# Substitutions in a nanobody designed against 4-carboxymuconolactone decarboxylase

The target, 4-carboxymuconolactone decarboxylase: MDRDTYDKGLAIRTAVLGEDYVRKAAGNVDAFSKPLQDLVTEYCWGAVWGREGLELKTRSMLNLAMIAVLNRPNELSTHIRGALTNGVTREEICEIFLQVGVYAGIPAAVDSFRLARAVFADLDKERA

The starting nanobody: EVQLLESGGGEVQPGGSLRLSCAASGFTLSSSATSWYRQAPGKQREWVSTILSKGETFYAESVKGRFTISRDNAKNTLYLQMSSLRAEDTAVYYCAKWEEEEDEDDPEPITYYWGQGTLVTVKP

Predicted starting complex, target first:
Amino acid sequence: MDRDTYDKGLAIRTAVLGEDYVRKAAGNVDAFSKPLQDLVTEYCWGAVWGREGLELKTRSMLNLAMIAVLNRPNELSTHIRGALTNGVTREEICEIFLQVGVYAGIPAAVDSFRLARAVFADLDKERA
Amino acid sequence: EVQLLESGGGEVQPGGSLRLSCAASGFTLSSSATSWYRQAPGKQREWVSTILSKGETFYAESVKGRFTISRDNAKNTLYLQMSSLRAEDTAVYYCAKWEEEEDEDDPEPITYYWGQGTLVTVKP
């Protein structure tokens, strides 16, 4: 594990997904799952998300499309919240999931829209 | 014990500049990643910028090109130089750090430390 890359990954993961999420994820780690958490933090967040070639906002938009196609609803909900924190607008999320529908299939788009609407509703309640 | 104390907030006109300071104690800034966050009334706390232990810096898109994070290791003080301020920059600004515990006996593997905040108001 490269400590600098890991620290960068943790900073970026926190910035994108929020400290509450990161704290809960870390608290659920045990000896079995720790190698995966370390890999995700260093490799995914530090080594790829941390590259300057794409803005964090753009990486969130790409991730929404890929996760929607992979049919991973828990990860999709998490990354919709992260994308909004990263400055992706609800209108842009609509466009992303329309693109998914055309290129990967309408059922994936329908599921992604339903999930996004649920996330938006939860966020609207938190603001109230 | 980790303590973070922000200062330097105030009122500025749009387009103005301000420098925030965060005096750190209980740890060395050069050995840790530290960040600025902000919270506008009625909104969630949002990330602004991070500086890593070796000095690499990152910025939220909304502040990139306008804000600069830096530190003075001799004074153990973190700074946020803000310029081209806009009304939407009005918020309470916090400095923060996390501490990750590699000891598997620790029931809280990541602890976040926050300062008290300093208010920045950009006049409409």

The site is mostly helical and lies near the target's N-terminus. There, nonpolar Leu10, Ala11, Ile12 and Ala15 sit among charged Arg3, Asp4, Asp7, Lys8 and Glu19. The nanobody meets this surface with its CDR2 and CDR3 loops and several framework residues. Numbering is sequential along each chain and follows no antibody scheme.

Every structure here is predicted, and every effect comes from a computed assessment of the interface, not from a measurement.

## Round 1: Tyrosine in place of Lys54

With tyrosine in place of Lys54 in CDR2, predicted binding is flat. The lysine rests against the target's Asp4 and forms a salt bridge with it. Tyrosine keeps the contact without the charge pairing, so its ring may roughly make up for the lost bridge. The starting design is retained.

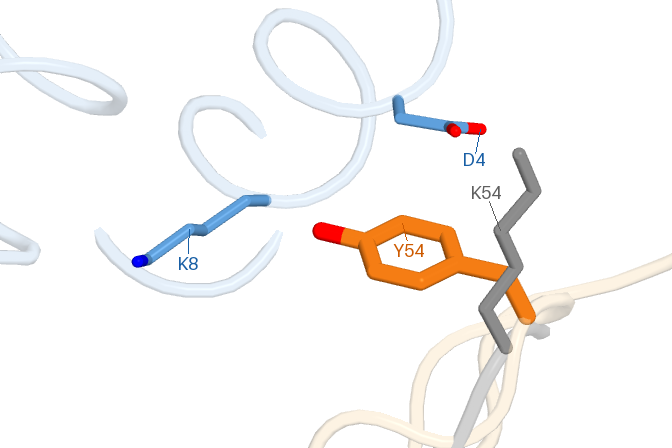
Tyrosine in place of Lys54, with the old side chain in gray, the new one in orange and the target's Asp4 and Lys8 in blue. The close-ups each come from a single predicted structure, whose polar contacts are dashed; the text goes by what most predictions agree on, which may be fewer bonds.

## Round 2: Phenylalanine in place of Tyr112

When phenylalanine is introduced in place of Tyr112 in CDR3, modelled binding improves. Both rings lie against the target's Glu19, but phenylalanine also meets its Thr14. Removing the hydroxyl probably lets the ring settle more closely against the helix. This variant becomes the best design so far.

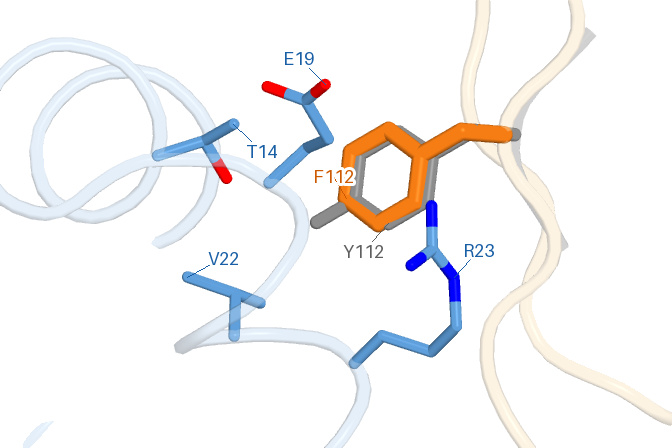
Phenylalanine in place of Tyr112, with the target's Thr14, Glu19, Val22 and Arg23.

## Round 3: Tyrosine in place of Pro107

Tyrosine in place of Pro107 in CDR3 leaves predicted binding about level with the best design so far. Proline only grazes the target's Gly27, whereas tyrosine reaches its Val29 and Lys34. Meanwhile, the binder's Pro109 loses contact with the target's Ala26 and Gly27, so gains and losses may cancel. Pro107 stays.

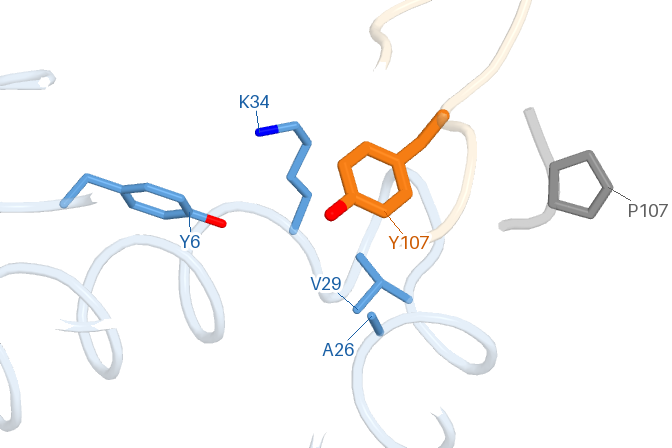
Tyrosine in place of Pro107, with the earlier binder overlaid on the new pose and the target's Tyr6, Ala26, Val29 and Lys34 drawn.

## Round 4: Aspartate in place of Trp98

The variant with aspartate in place of Trp98 in CDR3 is predicted to be a far weaker binder. Tryptophan lies against the target's Leu10, while the aspartate variant cannot be placed reliably. A likely cause is the cost of drawing a carboxylate out of water beside a nonpolar patch. Trp98 is kept.

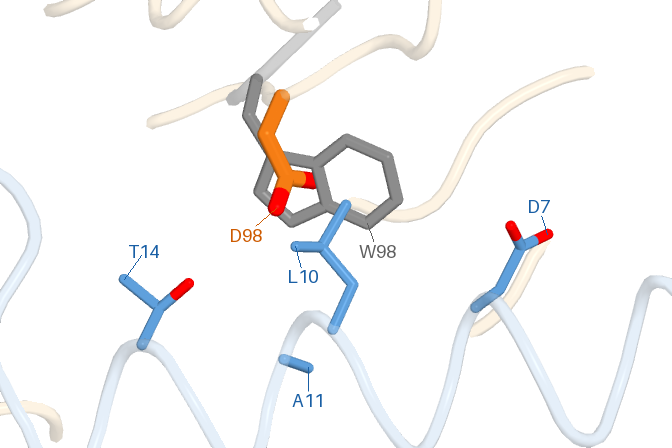
Aspartate in place of Trp98, with the target's Asp7, Leu10, Ala11 and Thr14.

## Round 5: Serine in place of Glu100

Serine in place of Glu100 in CDR3 has essentially no effect on computed binding. Glutamate forms a salt bridge with the target's Arg3 and a hydrogen bond to its Tyr6. Serine makes no lasting contact, and the binder's Pro109 also leaves the target's Gly27. The glutamate's bonds may be worth little because water competes for the same groups. The substitution is not adopted.

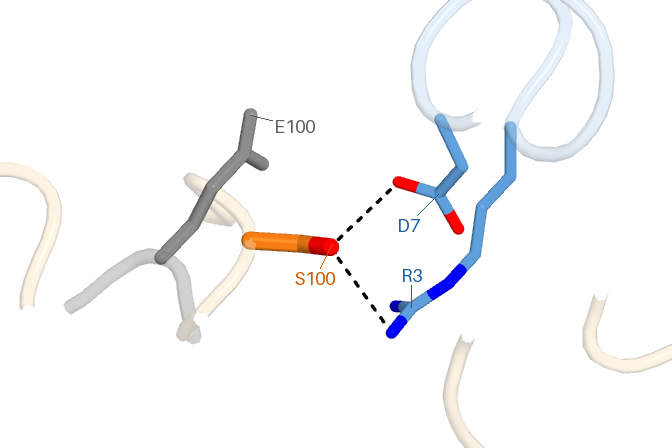
Serine in place of Glu100, with the earlier binder overlaid on the new pose and the target's Arg3 and Asp7 drawn.

## Round 6: Proline in place of Trp98

With proline in place of Trp98, predicted binding remains comparable. Proline only brushes the target's Leu10, and the nanobody shifts. Its Tyr37 now meets the target's Thr14, Lys54 gains a backbone hydrogen bond with the target's Asp4, and Glu101 pairs with the target's Lys34. In exchange, the binder's Glu100 loses its hydrogen bond to the target's Tyr6, and Phe112 leaves the target's Thr14 and Glu19.

The new contacts may offset the losses, which suggests that aspartate's penalty involves more than the missing ring. The design keeps Trp98.

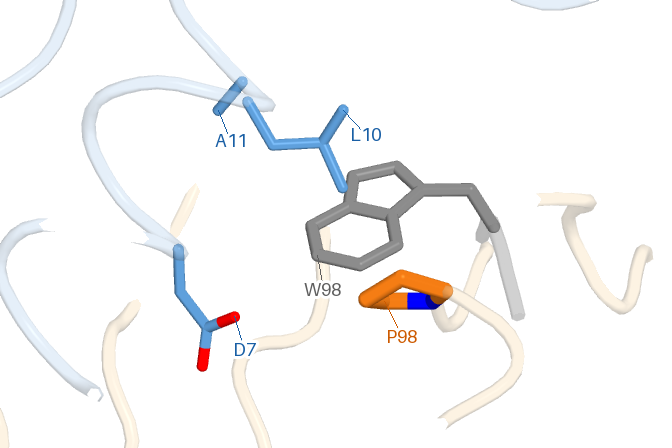
Proline in place of Trp98, with the target's Asp7, Leu10 and Ala11.

## Round 7: Histidine in place of Leu52

With histidine in place of Leu52 in CDR2, predicted binding is sharply down. Leucine sits against the target's Asp7 and Lys8, and the histidine variant yields no trustworthy pose. Even charged residues offer nonpolar carbon atoms, and a rigid, polar ring may fit these less well than leucine does. Leu52 stays.

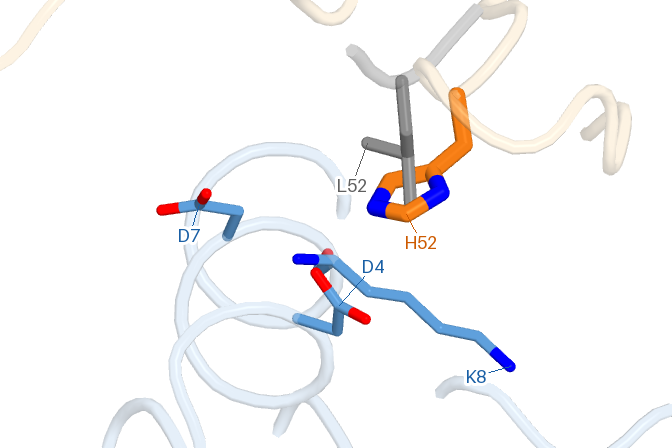
Histidine in place of Leu52, with the target's Asp4, Asp7 and Lys8.

## Round 8: Tryptophan in place of Glu56

When tryptophan is introduced in place of Glu56 in CDR2, modelled binding weakens. Glutamate lies along the target's Lys8 and forms a salt bridge with it. The variant's placement is uncertain, so lost charge pairing and added bulk are both plausible causes. Glu56 is retained.

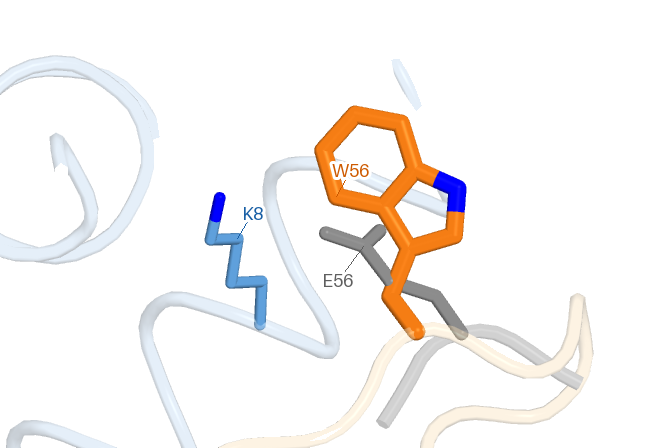
Tryptophan in place of Glu56, with the target's Lys8.

## Round 9: Glutamine in place of Glu108

Glutamine in place of Glu108 in CDR3 leaves expected binding essentially unchanged. Glutamate touches the target's Arg23, whereas glutamine only skims its Ala26 and Val29. The binder's Pro109 also comes away from the target's Ala26 and Gly27, so these contacts seem to contribute little. The substitution is set aside.

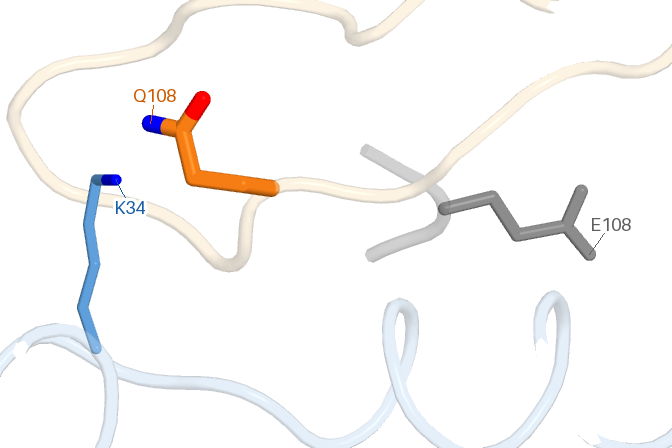
Glutamine in place of Glu108, with the earlier binder overlaid on the new pose and the target's Lys34 drawn.

## Round 10: Leucine in place of Phe58

Built from the best design so far, the variant with leucine in place of Phe58 in CDR2 is predicted to be the stronger binder. Phenylalanine contacts the target's Lys8, Ala11 and Ile12. Leucine keeps Lys8 and Ile12, while the binder's Leu52 loses touch with the target's Asp7. Leucine may fit the helix more easily, but the contacts alone do not explain the gain. Leu58 is carried forward with Phe112.

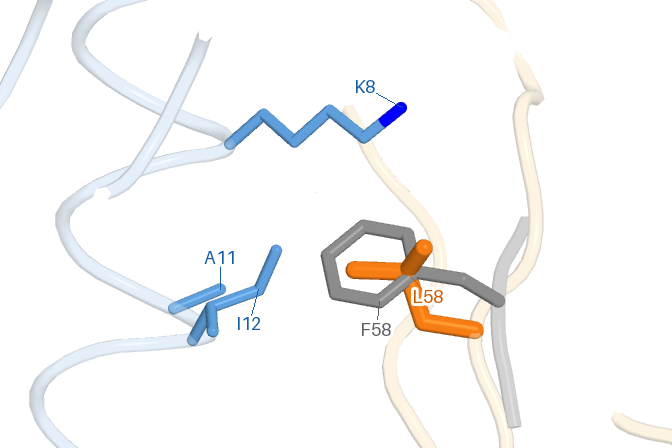
Leucine in place of Phe58, with the target's Lys8, Ala11 and Ile12.

## Round 11: Threonine in place of Leu52

Threonine in place of Leu52 is unfavorable for predicted binding. It still touches the target's Lys8, but its neighbors lose ground: Thr50 leaves the target's Ala11, Lys54 loses its salt bridge to the target's Asp4, and Glu56 no longer lies along Lys8. The binder's Ser53 gains a hydrogen bond to Asp4, and its Glu100 pairs with the target's Lys34 while nearing the target's like-charged Asp38.

Together with the histidine result, this suggests that leucine's shape and nonpolar character help seat CDR2. Leu52 is kept.

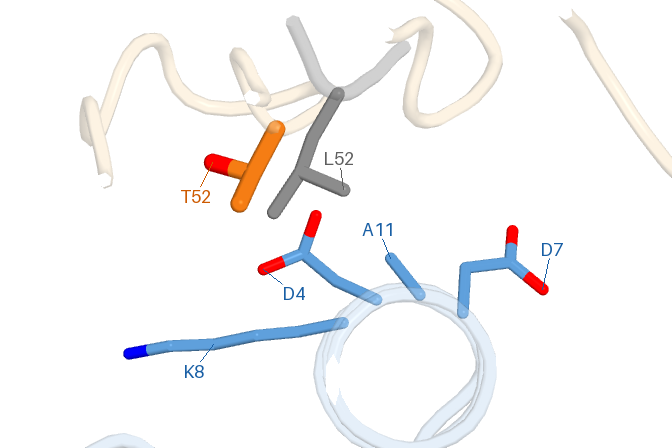
Threonine in place of Leu52, with the target's Asp4, Asp7, Lys8 and Ala11.

## Round 12: Aspartate in place of Leu58

With aspartate in place of Leu58, computed binding deteriorates greatly. Leucine covers the target's Lys8 and Ile12, and no dependable pose emerges for aspartate. Although a carboxylate could in principle pair with the lysine, this position appears to need nonpolar surface, which both leucine and phenylalanine supply. Leu58 stays.

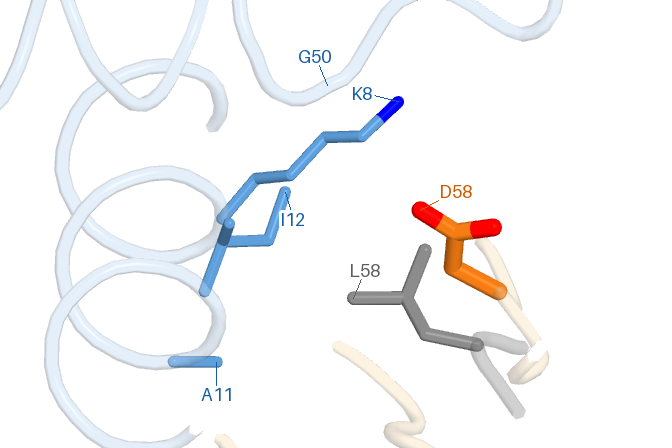
Aspartate in place of Leu58, with the target's Lys8, Ala11, Ile12 and Gly50.

## Round 13: Tyrosine in place of Lys54

With tyrosine in place of Lys54, now alongside Leu58 and Phe112, predicted binding is up. Tyrosine again keeps contact with the target's Asp4 without the salt bridge, and the binder's Thr50 leaves the target's Ala11.

These contacts do not account for the improvement. The contrast with round 1 suggests a dependence on Leu58, Phe112 or both. Tyr54 joins the best design so far.

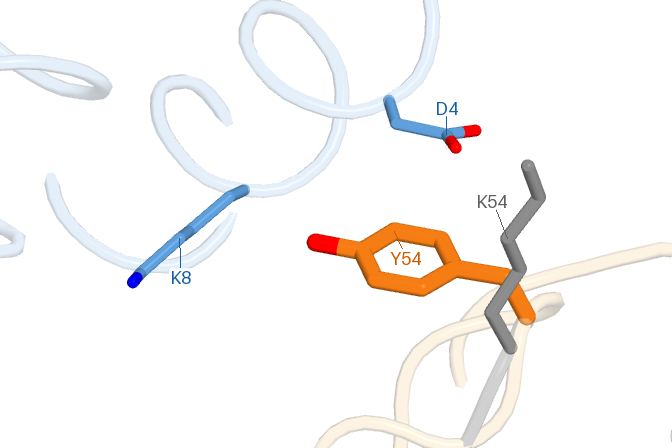
Tyrosine in place of Lys54, with the target's Asp4 and Lys8.

## Round 14: Valine in place of Pro109

When valine is introduced in place of Pro109 in CDR3, modelled binding is left essentially unchanged. Proline rests on the target's Ala26 and Gly27, while valine finds no consistent partner. As in rounds 3 and 9, these contacts appear dispensable. Pro109 remains.

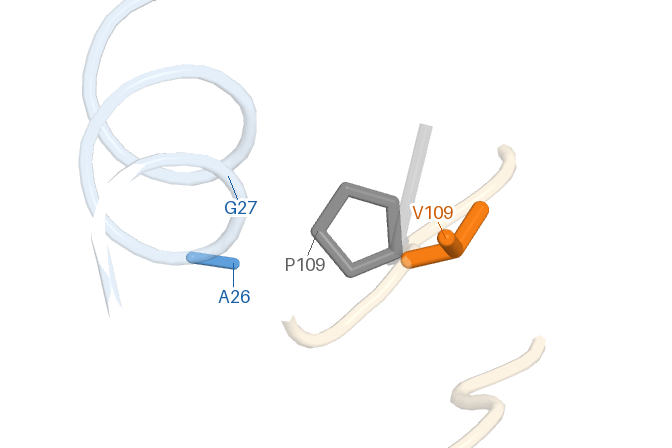
Valine in place of Pro109, with the target's Ala26 and Gly27.

## Round 15: Valine in place of Ser53

Valine in place of Ser53 in CDR2 weakens predicted binding relative to the best design so far. Serine makes a glancing contact with the target's Asp7, and valine has no stable contact. So small a loss hardly explains the result, though a branched side chain might disturb the loop. Ser53 is retained.

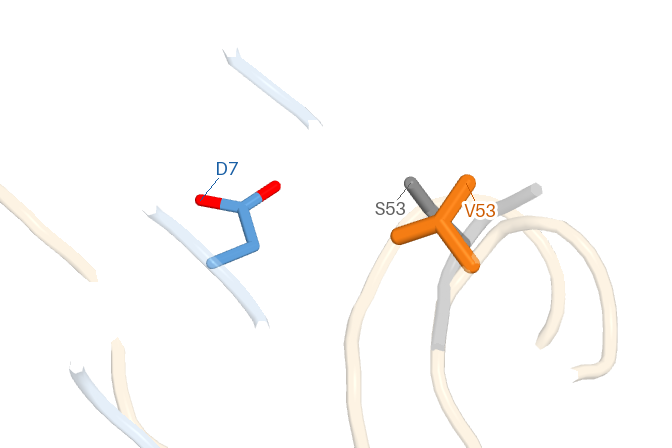
Valine in place of Ser53, with the target's Asp7.

## The design with Tyr54, Leu58 and Phe112

The best design overall: EVQLLESGGGEVQPGGSLRLSCAASGFTLSSSATSWYRQAPGKQREWVSTILSYGETLYAESVKGRFTISRDNAKNTLYLQMSSLRAEDTAVYYCAKWEEEEDEDDPEPITFYWGQGTLVTVKP

It carries tyrosine in place of Lys54, leucine in place of Phe58 and phenylalanine in place of Tyr112. Its predicted binding is far better than that of the starting nanobody, although confidence in the modelled interface is moderate.

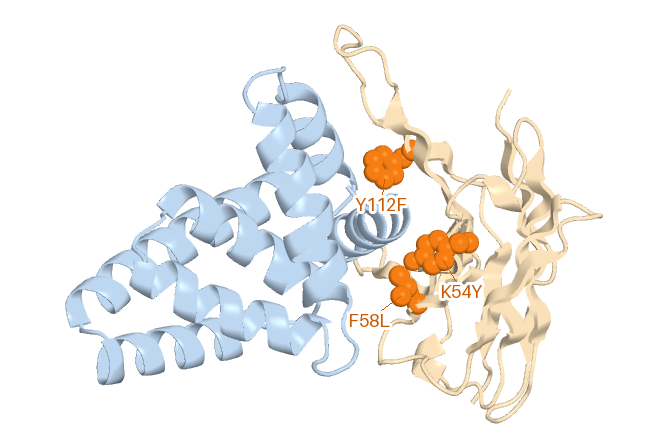
The final complex, with the target in pale blue, the binder in pale orange and the side chains that differ from the start as orange spheres.

## What this target wants from a binder

The predictions favor nonpolar contact along the target's helix, with a complementary charge beside it. In CDR2, Leu52 and Leu58 lie against the target's Lys8, Leu58 also covers the target's Ile12, and Glu56 pairs with the lysine's charge. Tyrosine at binder position 54 suits the target's Asp4, with an advantage seen only once Leu58 and Phe112 are present.

In CDR3, the predictions prefer phenylalanine to tyrosine at position 112, where the final model sets the ring against the target's Thr14, Glu19, Val22 and Arg23. The binder's Trp98 covers the target's Leu10 and Ala11, though proline is tolerated with a shifted pose. Binder residues Trp47, Ile110 and Trp114 also line the interface but are untested. The substitutions tried at positions 100, 107, 108 and 109 make little predicted difference.

The choices most strongly disfavored are aspartate at binder position 58 or 98 and histidine at 52, each of which puts a charged or polar group where a hydrophobic side chain meets the helix. The predictions also argue against threonine at 52, valine at 53 and tryptophan at 56.